Minibinder mutations against Methanopyrus kandleri dihydroneopterin aldolase

This site on dihydroneopterin aldolase from Methanopyrus kandleri poses a problem of mixed chemistry. Nonpolar side chains lie among charged ones and stretches of accessible backbone, so a binder has to cover the greasy patches while leaving polar groups with a partner or with water.

Target sequence: MKYFKRLSDRERAIFEAGITLGAIYHQFCGTPVSPGTAEEVAKCIERAALLQPCVIDARVEVDVSSEDTDNYGGYTEVSGRNLRVTIVTRCGEWEAVGKLEFIEELNYPLMWVEEIRRVEQ

Starting binder, 80 residues: SSSYRYAKLASQLQTILAFAPKMSNEEYVEAMMALVNAWAPNNEEVREEAREIAERLERGEGTAEEVVEEILELYRRRVQ

Computed backbone of the complex, before any changes:
Amino acid sequence: MKYFKRLSDRERAIFEAGITLGAIYHQFCGTPVSPGTAEEVAKCIERAALLQPCVIDARVEVDVSSEDTDNYGGYTEVSGRNLRVTIVTRCGEWEAVGKLEFIEELNYPLMWVEEIRRVEQ
Amino acid sequence: SSSYRYAKLASQLQTILAFAPKMSNEEYVEAMMALVNAWAPNNEEVREEAREIAERLERGEGTAEEVVEEILELYRRRVQ
Repeated sequence: MKYFKRLSDRERAIFEAGITLGAIYHQFCGTPVSPGTAEEVAKCIERAALLQPCVIDARVEVDVSSEDTDNYGGYTEVSGRNLRVTIVTRCGEWEAVGKLEFIEELNYPLMWVEEIRRVEQ
Repeated sequence: SSSYRYAKLASQLQTILAFAPKMSNEEYVEAMMALVNAWAPNNEEVREEAREIAERLERGEGTAEEVVEEILELYRRRVQ
């Protein structure tokens, strides 16, 4: 692709992992969830992530407790505090593993690349 | 607000609308219904009608774009 010819496959895998995490966070935060719907919402987010370039795997968890929902009629919302994401991108022989998770010591929903690896053909 | 909820649902449906080759019609219906269920938690009639609309894709009736438009119109009329 002419738009990515300045990147190695390794660099592109990293880029696609990062932009996918950001896209998921900003698109799905605010979605109403309950303990009974969290799994299907998480699966929907996984499917949306898999539509993105280079994404070959996505695991999403939305952690909703009854305490979070008691004050809102049984619902809360997807947020940086309850969303946990792992994505794998592959470009050529390179994979990147991207993560999104709330880090309590930072008080922040951190996004990072946890692993970059060359894979067998 | 009701216009906020409509705008968010519409944006999320557009996010999953694309690239049918990467998703079967059944998978697409599941994703659409997960979003409708999330944004219409207390309206069983809307969820039932939306499911009937979405399931037309599994029967090969209409396009995903047409189905999303119908679901959004239903949501706008009934849920607010």

All complexes here are modeled, and the binding outcomes are predictions drawn from them rather than measurements. Mutations are always in the binder. Each mutant is made from, and compared with, the best design so far, called the template.

1. Q12L and F19Q change helix 1. Gln12 lies against target Gln27 and Phe28 and hydrogen-bonds to the target's Gln27 backbone and Thr31, while Phe19 grazes target Leu51. For this mutant, the predicted strength of binding shrinks sharply. The binder cannot be placed reliably, so no contacts explain the loss. The starting design remains the template.

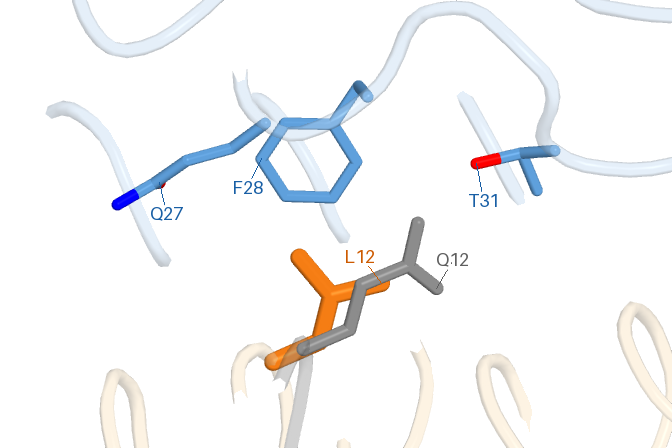
Q12L, with the old side chain in gray, the new one in orange, and target Gln27, Phe28 and Thr31 in blue. Each close-up shows one of several predicted models, with close polar atoms joined by dashes; some don't hold up in repeat predictions, and the text doesn't count them.

2. Q12L now comes with R76G. Gln12 has the same hydrogen bonds to give up, and Arg76, in helix 4, has no lasting target contact. With this pair included, the binder is expected to underperform the template by a wide margin. Again no dependable complex emerges. Glycine may destabilize the helix, but the two effects cannot be separated.

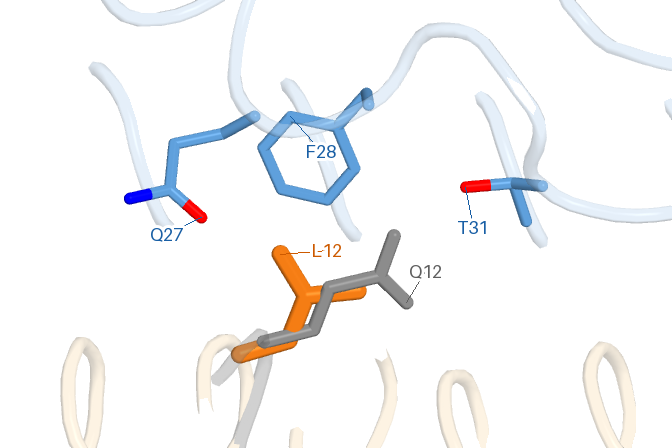
Q12L beside target Gln27, Phe28 and Thr31.

3. Q12L is combined with A31M, W39F and P41E. In helix 2, Ala31 brushes target Cys44 and Arg47, and Trp39 covers target Gly30, Thr31 and Pro32. Pro41, in the following loop, rests on target Tyr75. The model estimates that the set boosts binding, and it becomes the template. Met31 reaches target Cys44, Arg47 and Ala48, plausibly filling space that alanine leaves empty, and Glu41 adds a backbone hydrogen bond to target Tyr75. Leu12 stays against target Gln27 and Phe28, and Phe39 against target Thr31 and Pro32. Binder Lys8 gains a bond to the target's Cys29 backbone, while binder Ser11 loses its bonds to target Gln27. No single mutation can take the credit.

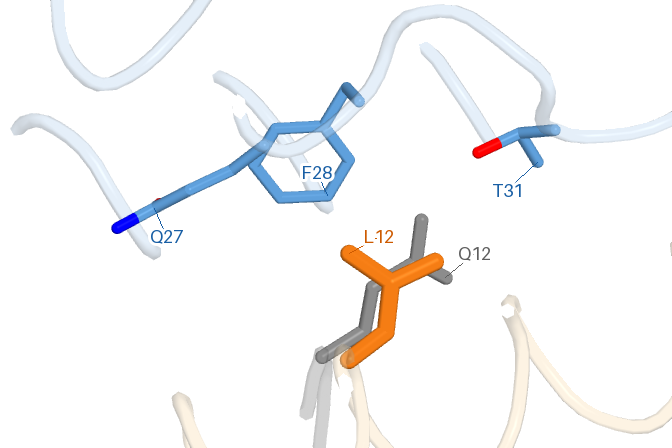
Q12L with target residues Gln27, Phe28 and Thr31.

4. F19V and M23L replace two residues that lean on target Leu51. Relative to the template, predicted binding deteriorates. Leu23 keeps that contact but Val19 loses it, perhaps because valine is too short. New packing by binder Tyr4 and Ile16 apparently does not compensate.

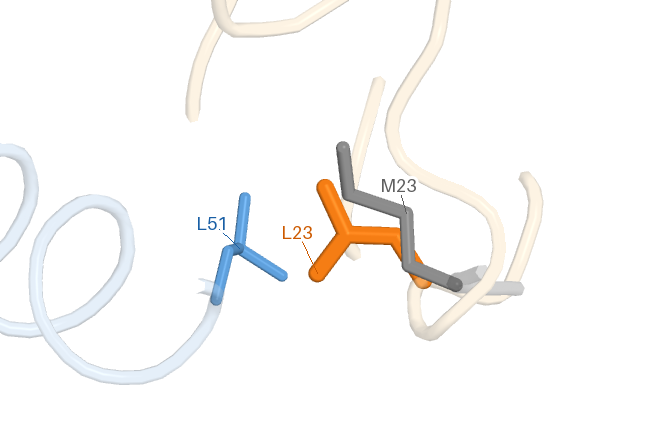
M23L next to target Leu51.

5. T15N and E27T alter Thr15, which skims target Gln27, and Glu27, which has no stable partner on the target. For this mutant, the computed strength of binding persists, and the template stays. Asn15 is just as marginal, and Thr27 meets target Arg47, a contact that seems to add little.

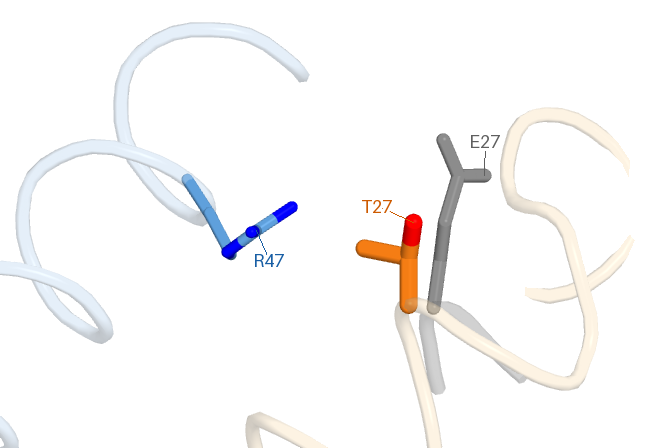
E27T next to target Arg47.

6. R5Y, A38S, E41P and N42D come together. Arg5 rests on target Pro32, Glu41 bonds to target Tyr75, Ala38 lightly touches several target residues including Pro32 and Thr37, and Asn42 grazes target Gly73 and Tyr75. With these included, the binder is predicted to track the template closely, and they are not kept. Tyr5 lies against target Pro32, Tyr75 and Glu77, hydrogen-bonding to the last, and Ser38 bonds to the target's Thr37 and Pro32 backbone. Pro41 and Asp42 lose touch with the target, so gains and losses may cancel.

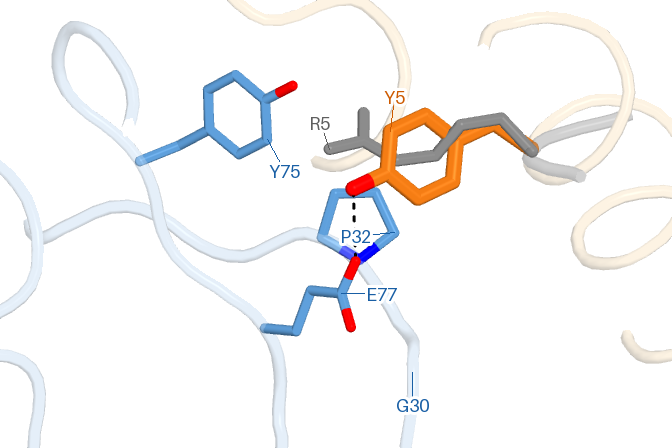
R5Y among target Gly30, Pro32, Tyr75 and Glu77.

7. R5A, K8Q, L12Q and F19M run along helix 1. Arg5 touches target Pro32, Lys8 bonds to the target backbone at Gln27 and Cys29, Leu12 meets target Gln27 and Phe28, and Phe19 meets target Leu51. The model estimates that these mutations diminish binding. Ala5 loses its contact, Gln8 keeps only the Cys29 bond, and Met19 makes glancing contacts, although Gln12 bonds to target Thr31. Binder Glu41 also leaves target Tyr75. Several small losses probably add up.

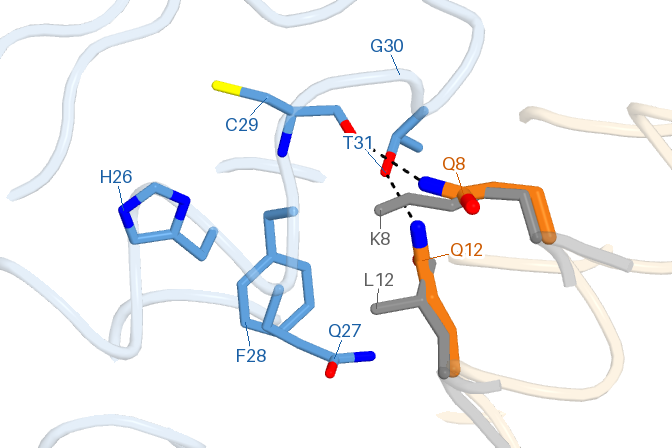
K8Q and L12Q along the target stretch from His26 to Thr31.

8. L12K and A38Y replace Leu12, which sits on target Gln27 and Phe28, and Ala38, which lies just within reach of target Thr31, Pro32, Thr37, Val41 and Tyr75. Relative to the template, modeled binding deteriorates severely. No trustworthy placement is found. A charge beside the target's phenylalanine or a large ring in close quarters could each be responsible.

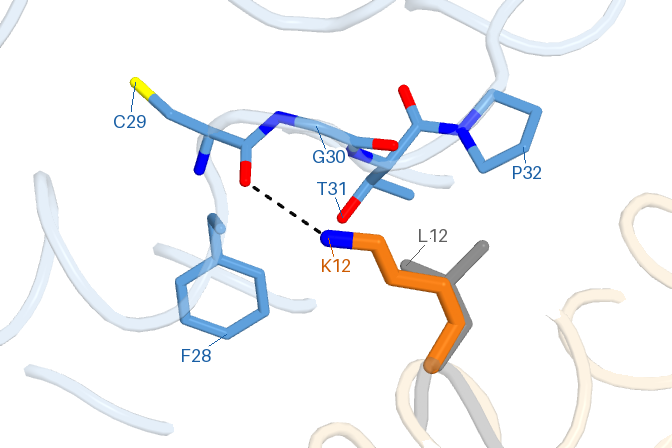
L12K near target Phe28 through Pro32, with the old binder overlaid on the new pose.

9. R5V and T15Q change Arg5, on target Pro32, and Thr15, at the edge of target Gln27. For this mutant, the predicted strength of binding holds, and the template is retained. Gln15 reaches far enough to hydrogen-bond to target Gln27, but Val5 makes no lasting contact. Binder Glu27 gains a salt bridge to target Arg47, and binder Glu41 trades target Tyr75 for Ser34 and Thr37. The exchange seems roughly even.

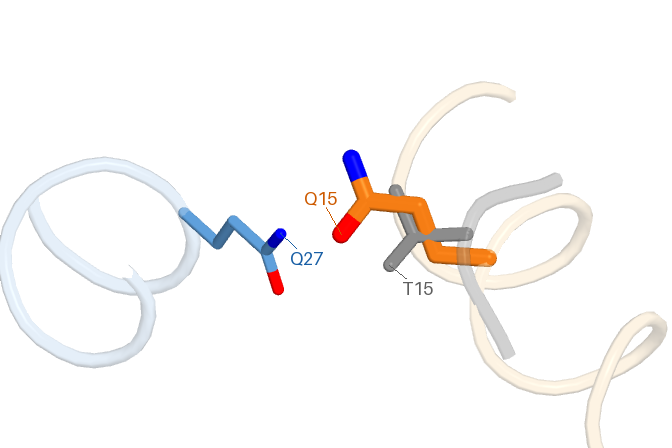
T15Q beside target Gln27.

10. K8Q and E30W remove two charges: Lys8 bonds to the target backbone at Gln27 and Cys29, and Glu30 forms a salt bridge with target Arg47. With both included, the binder is expected to match the template, which stays. Gln8 retains the Cys29 bond, and Trp30 spreads over target Glu40, Lys43, Cys44 and Arg47. Broad packing may substitute for the salt bridge.

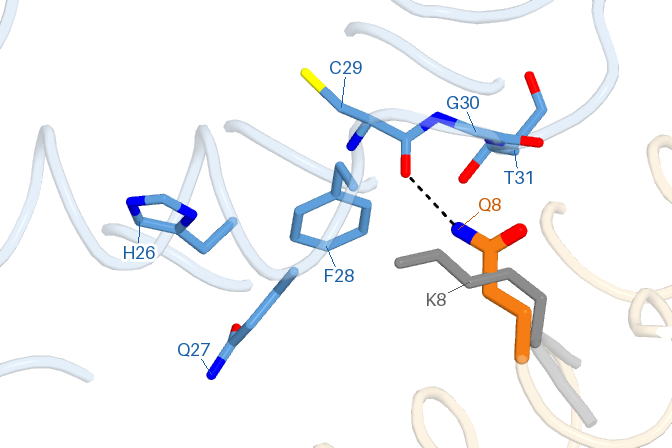
K8Q along target His26 through Thr31.

11. R5I and E41F put nonpolar side chains in place of Arg5, on target Pro32, and Glu41, on target Tyr75. The model estimates that the pair probably diminishes binding. Phe41 lies against target Pro32 and Tyr75 without the former backbone hydrogen bond, and Ile5 hardly reaches that proline. The added packing may not repay these losses.

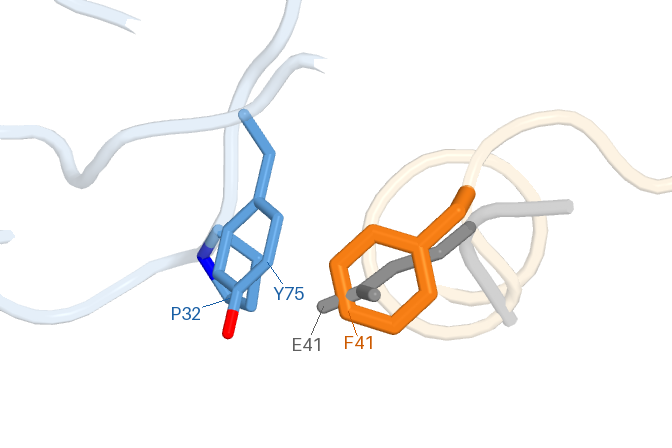
E41F beside target Pro32 and Tyr75.

12. A34D, L35V, A38L and F39Y rework helix 2. Ala34 faces target Glu40, Leu35 touches target Cys44, Ala38 grazes the surface around target Thr37, and Phe39 covers target Thr31 and Pro32. Relative to the template, predicted binding deteriorates greatly. Without a reliable complex, reasons are conjecture: Asp34 may repel target Glu40, and Leu38 may be too bulky.

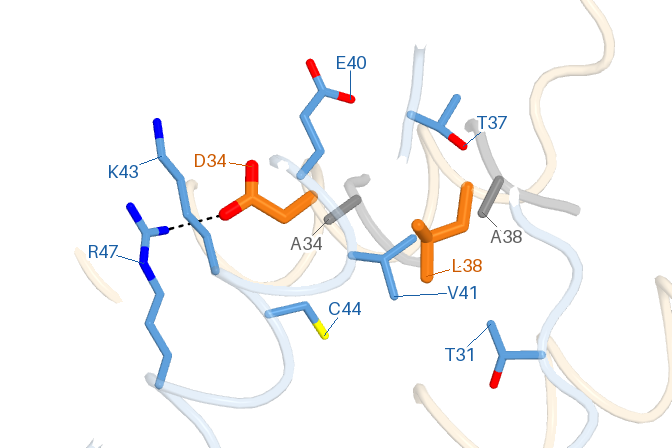
A38L and A34D facing target residues including Thr37, Glu40, Val41 and Cys44.

13. F19Q and M32V replace Phe19, on target Leu51, and Met32, a helix 2 residue with no persistent target contact. For this mutant, the predicted strength of binding grows, and it becomes the template. Gln19 still leans on target Leu51 and Val32 stays off the interface, so the contacts do not explain the gain. F19Q is also in mutant 1, which suggests that the accompanying residues matter.

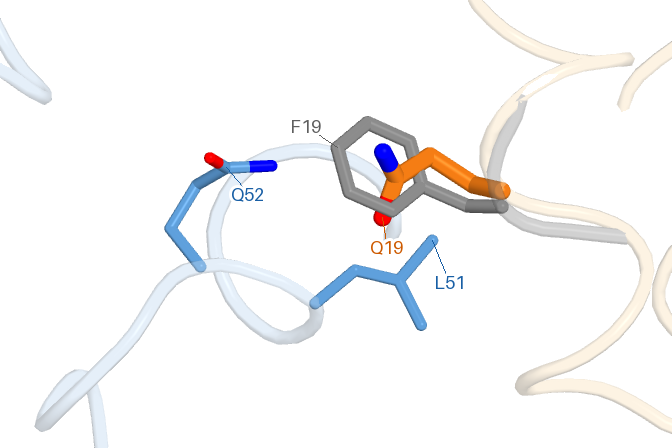
F19Q beside target Leu51 and Gln52.

14. Q19I, K22Y, L35W and N42V are made together. Gln19 and Lys22 touch target Leu51, with the lysine bonding to its backbone. Leu35 sits on target Cys44, and Asn42 now hydrogen-bonds to target Tyr75. With these included, the binder is predicted to fall far short of the template. Its position is too uncertain to show contacts, but crowding by Trp35 and lost side-chain hydrogen bonds are plausible causes.

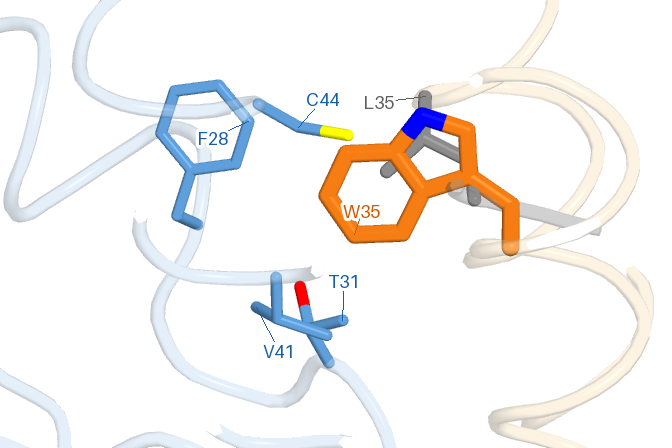
L35W among target Phe28, Thr31, Val41 and Cys44.

15. R5Y and N42R change Arg5, which touches target Pro32 and now forms a salt bridge with target Glu77, and Asn42, bonded to target Tyr75. The model estimates that the pair boosts binding, and it becomes the template. Tyr5 lies across target Pro32, Tyr75 and Glu77 and hydrogen-bonds to the glutamate. Arg42 bonds to the target's Gly73 backbone, and binder Glu41 moves from target Tyr75 to Ser34 and Thr37. A ring with a polar tip seems to suit this patch, but Tyr5 makes the same contacts in mutant 6 without a net gain, so the binder's loop likely matters too.

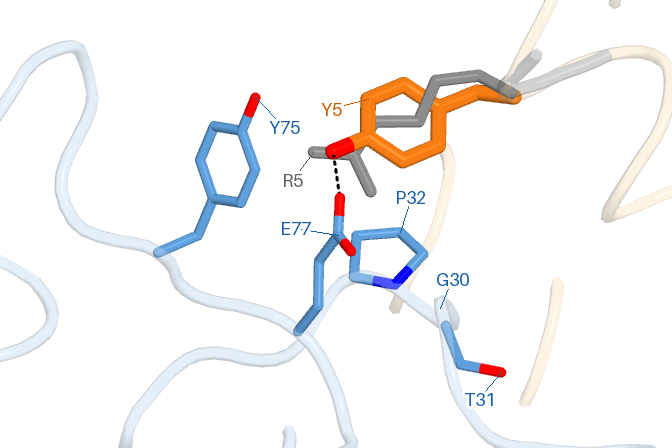
R5Y among target Gly30, Thr31, Pro32, Tyr75 and Glu77.

16. Y5A, K8Q, E30Q and I71L replace Tyr5 on the target's Pro32 patch, Lys8 on the target backbone, Glu30 opposite target Arg47, and Ile71, off the interface in helix 4. Relative to the template, computed binding deteriorates steeply. Ala5 no longer holds the target, Gln8 bonds only to the target's Gln27 backbone, and Gln30 has a hydrogen bond in place of the salt bridge. Because mutant 10 tolerates losing both charges, the missing tyrosine is a likely contributor, though it is not isolated.

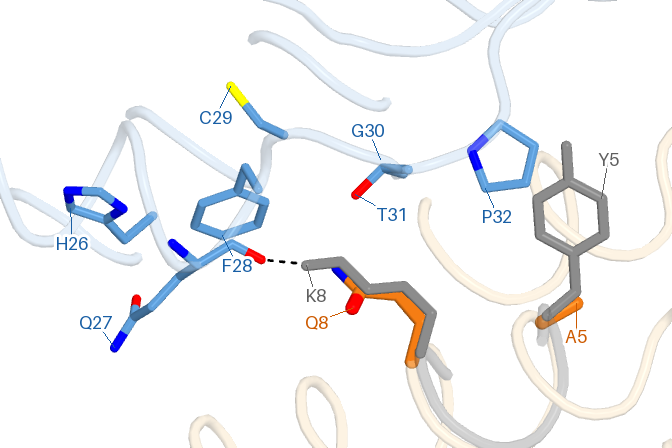
K8Q and Y5A along target His26 through Pro32.

The best design overall is mutant 15, which carries R5Y, Q12L, F19Q, A31M, M32V, W39F, P41E and N42R. It is predicted to bind far better than the start, with a confidently modeled interface.

Final sequence: SSSYYYAKLASLLQTILAQAPKMSNEEYVEMVMALVNAFAERNEEVREEAREIAERLERGEGTAEEVVEEILELYRRRVQ

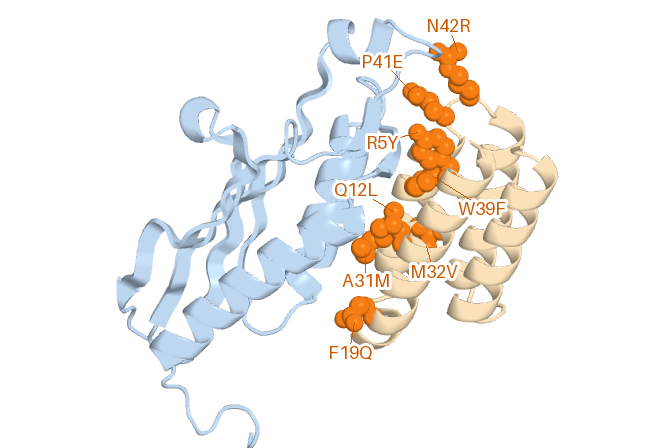
The final complex, with the target in pale blue, the binder in pale orange, and side chains that differ from the start as orange spheres.

The predictions favor a nonpolar center on the binder: Leu12 against target Gln27 and Phe28, Met31, Ala34 and Leu35 around target Cys44, and Phe39 over target Thr31 and Pro32. Around it they favor side chains that can hydrogen-bond. Tyr5 both covers target Pro32 and Tyr75 and bonds to target Glu77. The long, basic Lys8, Lys22 and Arg42 reach target backbone, Asn37 pairs with target Glu40, and Glu41 with target Ser34. Binder position 19 seems to need enough length to reach target Leu51, and position 30 can meet target Arg47 with either an acid or a broad ring.

The predictions disfavor mutants with bulky residues at binder position 38, valine or tryptophan at 35, an acid at 34, lysine at 12 or alanine at 5. Every mutation is tested alongside others, so each of these preferences is an inference from combinations.